The target is a 3-hydroxyacyl-CoA dehydrogenase NAD binding domain-containing protein from Pentapetalae.

Target sequence: MAEIKRIGVVGGGQMGSGIAQIAAVNGFEVWIHDSDSEALSRAKTSISSGIQNLVSKRKLTSGEGVEAVNSITYALSLEDFCSVDIVIEAIVESEDVKKKLFFQLDGIVKSSAILASNTSSISITRLASATKRPTQVNTIVLSSPLQVM

Starting minibinder sequence: QRRRPEPWRARLINGLGEVLFEEEFEARGDDDAEDKLAELISKEKNATRKYFLIFAVGEILEKALKARLRQQ

A model of the two together, with the target as the first chain:
Amino acid sequence: MAEIKRIGVVGGGQMGSGIAQIAAVNGFEVWIHDSDSEALSRAKTSISSGIQNLVSKRKLTSGEGVEAVNSITYALSLEDFCSVDIVIEAIVESEDVKKKLFFQLDGIVKSSAILASNTSSISITRLASATKRPTQVNTIVLSSPLQVM
Amino acid sequence: QRRRPEPWRARLINGLGEVLFEEEFEARGDDDAEDKLAELISKEKNATRKYFLIFAVGEILEKALKARLRQQ
């Protein structure tokens, strides 16, 4: 049972940037990676702006905002994730692409690490089949029963 | 016209289809749900449950971001 302190995020789009921001403002060390350097640069801008918005809305103090920004590393390689406790993928909604990523991550991250996907349309069991750690491949389902159609 | 509290449910599911954690709470929309989860996170000592709750906060904020983008 690993203590979760270090969170890796794959994907510098709006979803990945949002996840990285939330993790940082909740006191975790964060690594975010995208293979497209321009996407990673946009993520840095988006996350900094998002944290400043939380400060302006008084959901964070100014000091907490600075601390959150400084807790984020914009990683140039997935190899930088070797010590993270969990990786959350926020890449394109393609089963083939996500399976290839999870296969690669399975060989990089430590044995206790969790691989998580934010997919609602792809079976987590099918994604887990690309790894040797299927009990450590997770997704989350969030719903309000009053909003069921 | 005050929004009524509604039940929320978060489930963490692994690659074998097993539900590892379930959290139920009441909240009035996404902002209140985020606040309720943030309080639960601050109290949580179990690392896996803490990750689960943080992941749930991420889902709420991502949902809100996607809704705003669709309005543009």
């Amino acid at each position: 049972m690993a203590e979760i302190k270090r969170i890796g995020v794959v994907g510098g789009g709006q979803m990945g940037s949002g996840i990285a921001q939330i993790a940082a403002v909740n006191g975790f060390e964060v690594w975010i990676h995208d293979s497209d350097s321009e996407a990673l640069s946009r993520a840095k801008t988006s996350i900094s702006s998002g944290i400043q918005n939380l400060v302006s809305k008084r959901k964070l103090t100014s000091g907490e905002g600075v601390e959150a920004v400084n807790s984020i590393t914009y990683a140039l390689s997935l190899e930088d994730f070797c010590s993270v406790d969990i990786v959350i993928e926020a890449i394109v909604e393609s089963e083939d692409v996500k399976k290839k990523l999870f296969f690669q991550l399975d060989g990089i991250v430590k044995s206790s690490a969790i691989l998580a996907s934010n997919t609602s349309s792809i079976s987590i069991t099918r994604l887990a089949s690309a790894t040797k750690r299927p009990t450590q491949v997770n997704t989350i389902v969030l719903s309000s029963p009053l909003q069921v159609m | 016209q005050r929004r009524r509290p509604e039940p929320w449910r978060a489930r963490l599911i692994n690659g074998l289809g097993e539900v590892l954690f379930e959290e139920e709470f009441e909240a009035r929309g996404d902002d209140d749900a985020e606040d309720k989860l943030a309080e639960l996170i601050s109290k949580e000592k179990n690392a896996t449950r803490k990750y689960f709750l943080i992941f749930a906060v991420g889902e709420i904020l991502e949902k809100a971001l996607k809704a705003r983008l669709r309005q543009q």

All structures and effects on binding described here are computed predictions, not measurements.

Q: What do the binder mutations A10F and I54N do to the starting design?

A: They are predicted to destabilize the complex, so the starting design remains the parent. F10 reaches target I140, while N54 trades contact with target F28 for I22 and a hydrogen bond to N26. Binder K50 also loses target F28. A polar amide may suit this largely greasy patch poorly, though neither mutation is tested alone.

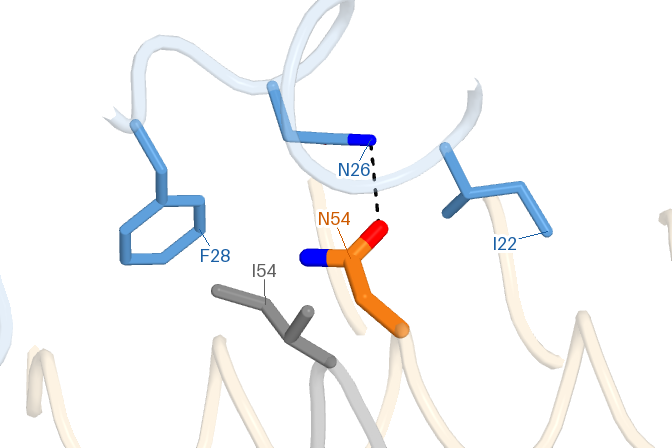
I54N near target I22, N26 and F28, with the old side chain gray, the new one orange and target residues blue. Throughout, dashed lines are the polar contacts of just the one model drawn; a bond that most other predictions lack is treated as absent in the text.

Q: How does a variant with F52Y and E59K fare?

A: Predicted stability is essentially unchanged, and the parent stays. K59 keeps the glutamate's contacts with target I140 and L142 and adds hydrogen bonds to the backbone of N118 and T119. Y52, however, only grazes target I140, where phenylalanine rests against it. Gain and loss may cancel.

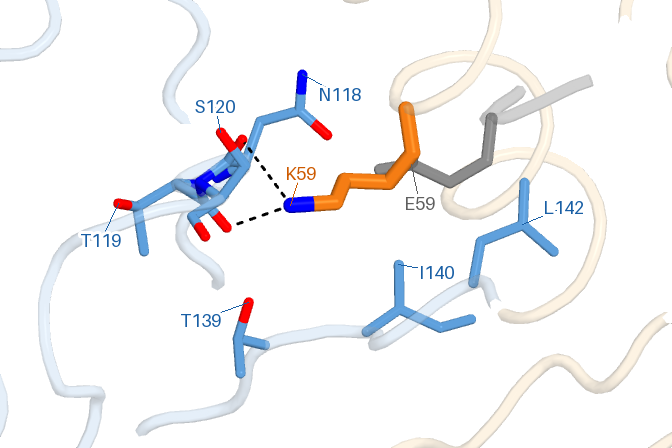
E59K beside target N118, T119, I140 and L142.

Q: What about E59D with E62H?

A: The complex is predicted to be about as stable as before, so neither is kept. The shorter D59 retains target L142 but loses I140. H62 still lies against target M15 but lacks the glutamate's hydrogen bond to N118, suggesting that this bond is dispensable.

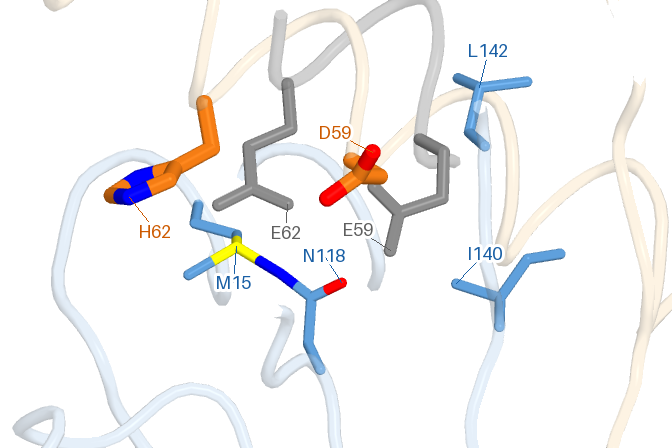
E59D and E62H with target M15, N118, I140 and L142.

Q: What follows from S42A and E62Q?

A: This pair is predicted to stabilize the complex, and the variant becomes the parent. A42 brushes target N26, whereas the serine has no lasting contact. Q62 keeps target M15 and gives up the bond to N118. Elsewhere, binder Y51 gains target A116 and a hydrogen bond to N138. Removing a charge beside methionine may help, as may alanine's preference for helices.

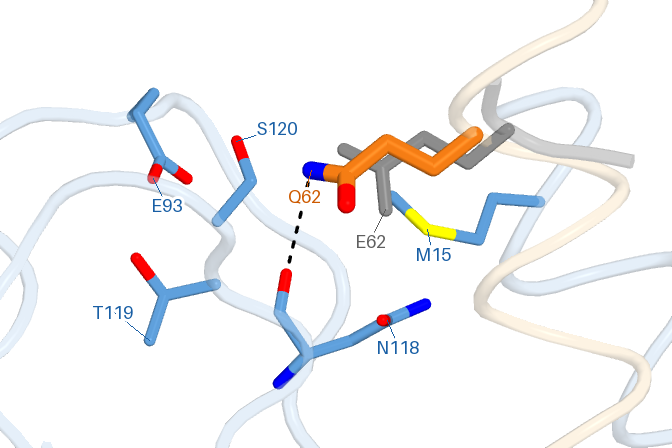
E62Q near target M15, E93 and N118, with the old binder laid onto the new pose.

Q: How do R9L and Y51M affect this parent?

A: They make little predicted difference and are dropped. Binder position 9 bonds to target S143 through its backbone, which leucine preserves. M51 exchanges tyrosine's contacts with target I88, A116 and N138 for I4, I7 and F28, keeping I86. This appears to be an even trade.

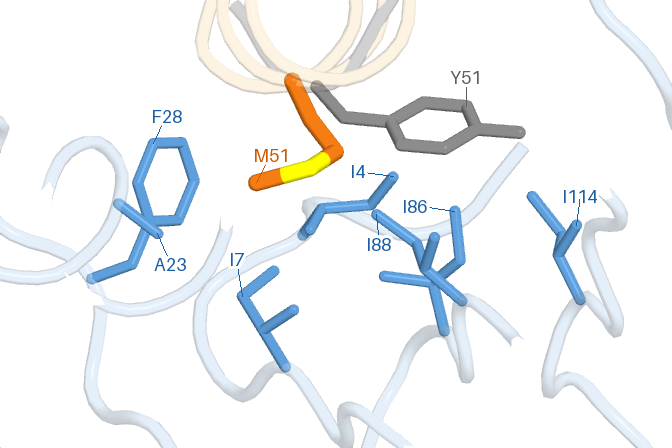
Y51M among target I4, I7, F28, I86 and I88.

Q: What happens with G15S and Y51V?

A: Stabilization is predicted, and both carry forward. In the binder's loop, S15 keeps the backbone bonds to target T125 and V137 and now uses its hydroxyl to bond to the backbone of P134. V51 leaves target I88, A116 and N138 to sit against I4, I7, F28 and I86. Methionine reaches those same residues, so the benefit may come from valine's compact shape or from the serine.

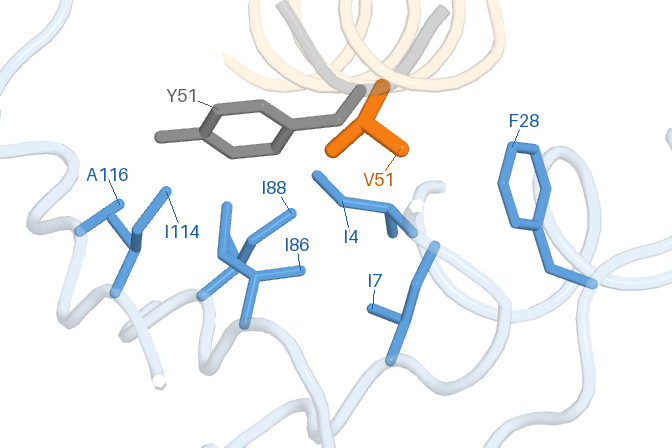
Y51V among target I4, I7, F28, I86 and A116.

Q: What is the effect of I13E and A56E?

A: They are predicted to destabilize the complex severely and are discarded. The variant cannot be placed reliably on the target, so its contacts are unknown. In the parent, I13 pairs with the backbone of target T139 and leans on V141, while A56 sits close to target I140 and L142. Charges beside these nonpolar side chains are probably costly.

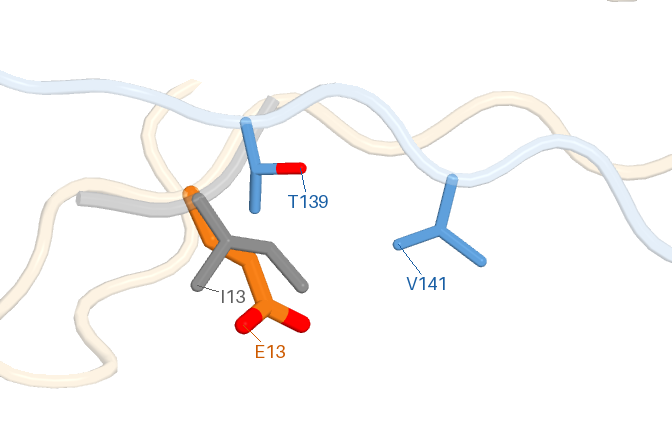
I13E beside target T139 and V141.

Q: How does K50F combined with F55M compare?

A: A large destabilization is predicted, and the parent stands. F50 stays against target F28 but loses lysine's hydrogen bond to N26. M55 retains target A116 and I140 while losing the ring's contacts with M15, I88, S117 and N118. Binder I54 also loses target F28. Any of these losses could contribute.

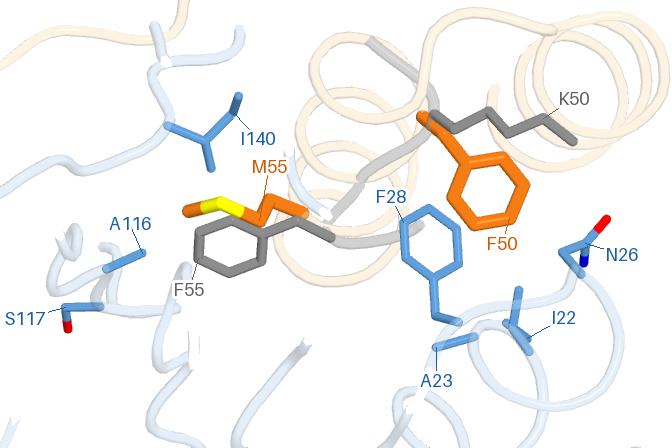
F55M and K50F with target N26, F28, A116, S117 and I140.

Q: And N46D with F55L?

A: Predicted stability holds roughly level, and neither is adopted. Binder position 46 has no lasting target contact before or after. L55 reaches less of the target than phenylalanine but keeps I88, A116 and I140, and binder Q62 gains a hydrogen bond to target E93. An aromatic ring at 55 therefore seems optional.

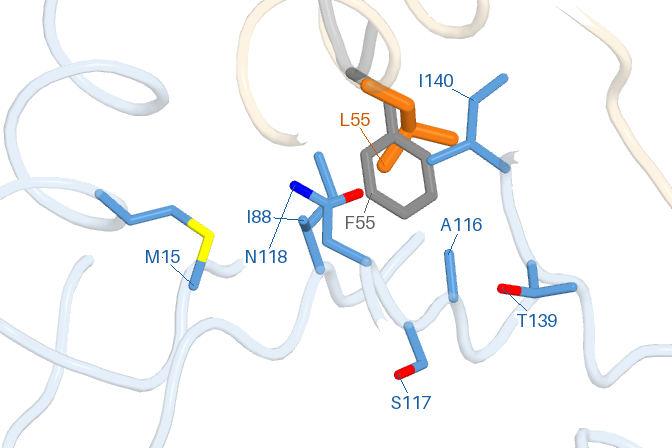
F55L among target I88, A116, N118 and I140.

Q: What comes of I54P and F55Q?

A: This variant is predicted to destabilize the complex greatly and is set aside. No trustworthy bound arrangement emerges. The parent's I54 covers target I19, I22, A23 and F28, and its F55 lies against target I88, A116 and I140. Proline lacks the backbone hydrogen a helix needs and may distort this stretch, while glutamine offers less nonpolar surface.

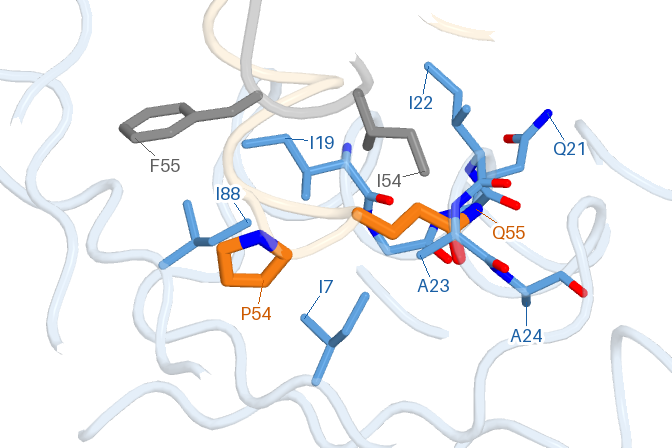
F55Q and I54P near target I19, I22, A23 and I88, with the variant laid onto the earlier design's pose.

Q: What if I13H, I54F, F55W and A56Y are made together?

A: Strong destabilization is the prediction, so none is kept. Where the variant would sit is uncertain. In the parent, all four positions face the target, near V141, F28, I88 and I140 respectively. Larger rings may overcrowd the interface, but no single mutation can be blamed.

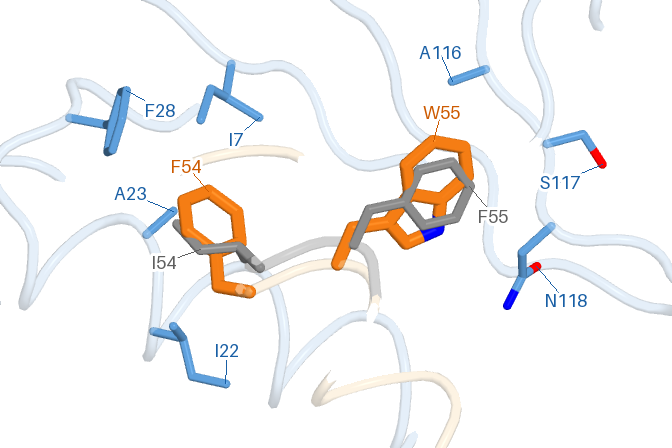
F55W and I54F near target I22, F28, A116 and N118.

Q: What do E6L and I60V change?

A: The predicted effect is negligible, and the parent is retained. L6 loses the glutamate's contact with target L146 and only skims S144 and Q147. V60 meets target L142 just as isoleucine does. Both binder positions appear to allow some latitude.

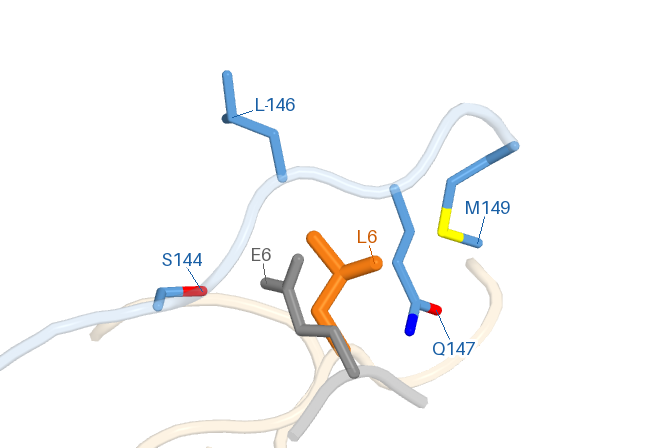
E6L near target S144, L146 and Q147.

Q: How does the complex respond to L20Y and F55R?

A: The mutations are predicted to stabilize it, and both enter the parent. Binder position 20 loses a marginal contact with target N138. R55 keeps phenylalanine's contacts with target I88 and I140 and adds hydrogen bonds to N138, to the backbone of S117 and, through its own backbone, to N118. Arginine's nonpolar stem and polar tip plausibly suit this mixed pocket, although its effect is not separated from that of L20Y.

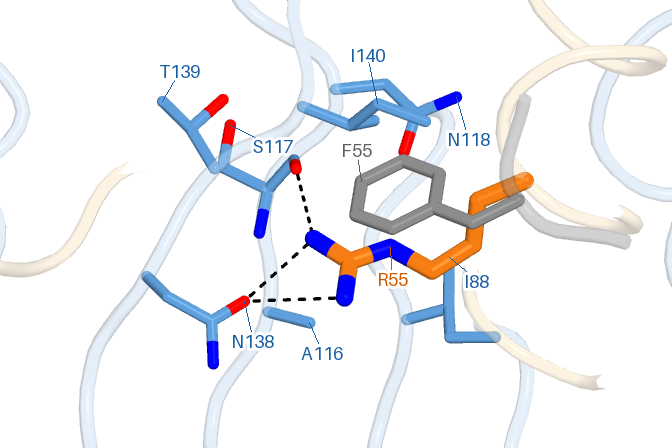
F55R among target I88, S117, N118, N138 and I140.

Q: What results from W8F, E34Y, A47S and L65Y?

A: Together they are predicted to stabilize the complex, and all four carry forward. F8 keeps target L142 but loses S144 and P145. Y34 gains a faint contact with target I22, and Y65 meets target Q14 as leucine does. S47 shifts from target F28 to I4, bonding to its backbone, and binder I41 gains target I22 and N26. The new bond and packing may outweigh the losses, but the credit belongs to the set.

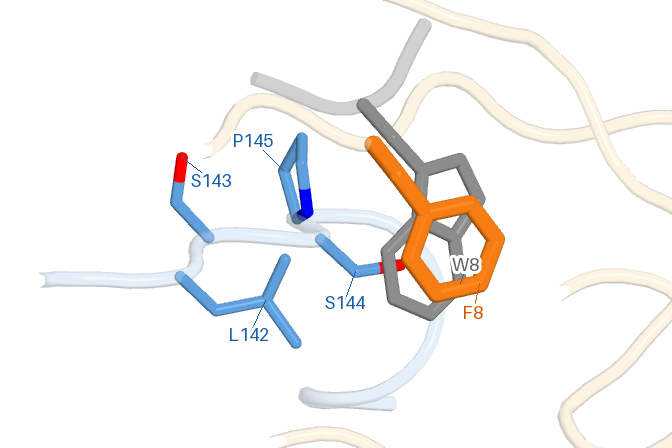
W8F beside target L142, S143, S144 and P145.

Q: Where do S47P and R55I lead?

A: They are predicted to destabilize the complex sharply, leaving the parent in place. P47 touches target E3 and F28 but loses serine's bond to I4. I55 still meets target I88 and I140, yet cannot make arginine's side-chain bonds to S117 and N138. Losing polar anchors at both sites is a likely cause.

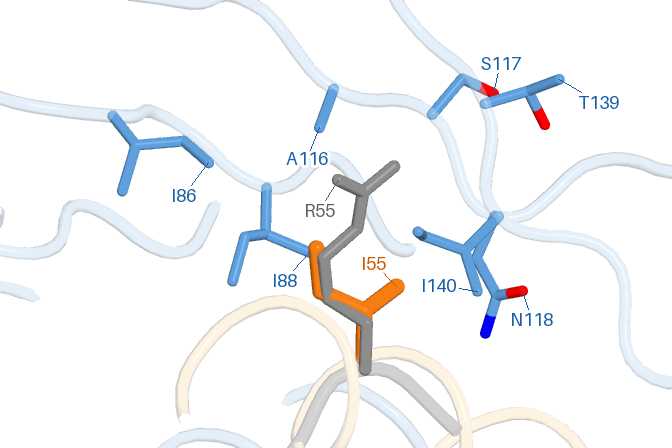
R55I among target I88, A116, S117, N118 and I140.

Q: How does a variant carrying F8W and V51W perform?

A: The prediction is a large destabilization, and both are rejected. W8 regains target S144. W51 adds target I7, I19, A23 and I88 to valine's contacts, but binder S47 stops nestling against target I4, and binder R55 loses target I88. Since earlier parents accommodate W8, the likelier explanation is that bulky W51 displaces its neighbors. More contact need not mean a better fit.

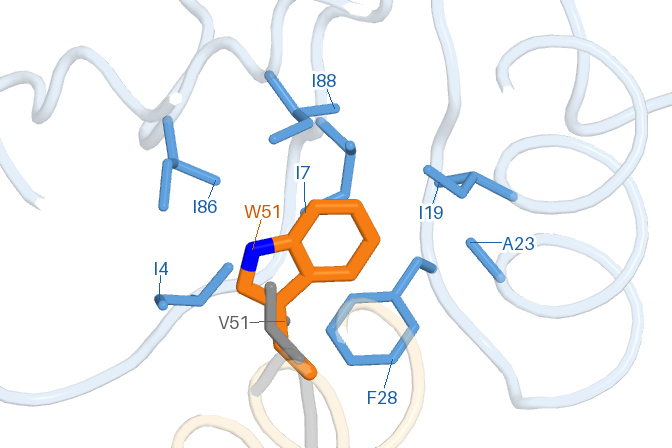
V51W among target I4, I7, I19, A23, F28, I86 and I88.

The best design carries W8F, G15S, L20Y, E34Y, S42A, A47S, Y51V, F55R, E62Q and L65Y. Together these are predicted to stabilize the complex greatly relative to the start, and the interface is modelled with confidence.

Final sequence: QRRRPEPFRARLINSLGEVYFEEEFEARGDDDAYDKLAELIAKEKNSTRKVFLIRAVGEILQKAYKARLRQQ

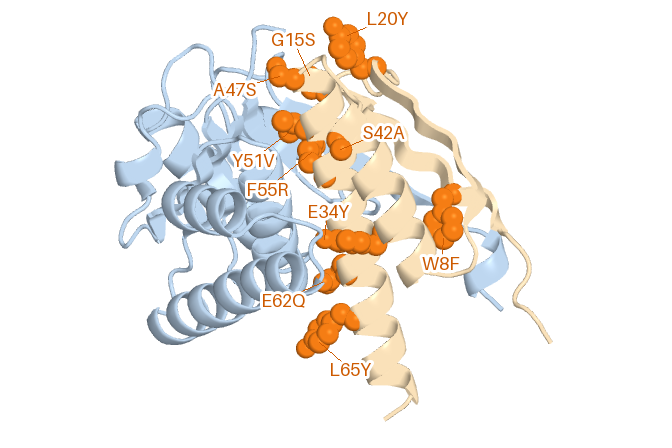
The whole final complex, with the target pale blue, the binder pale orange and side chains that differ from the start as orange spheres.

The predictions favor a binder that grips this target with a strand and a helix. Binder R9, R11 and I13 pair through their backbones with target S143, V141 and T139, and S15 extends the bonding to target T125, P134 and V137. Along the binder's helix, they favor a compact nonpolar residue at 51 against target I4, F28 and I86, and an aliphatic one at 54 against target I19, I22, A23 and F28. Binder position 55 accepts phenylalanine or leucine, but the best design has arginine, which touches target I88 and I140 while bonding to S117 and N138. A small hydrogen-bonding side chain at binder 47 and a neutral one at 62 also accompany predicted gains.

Because mutations are always combined, the cautions are inferences. The predictions disfavor acidic or bulky residues at binder 13 and 56, tryptophan at 51, proline at 47 or 54, and a polar or aromatic replacement for I54.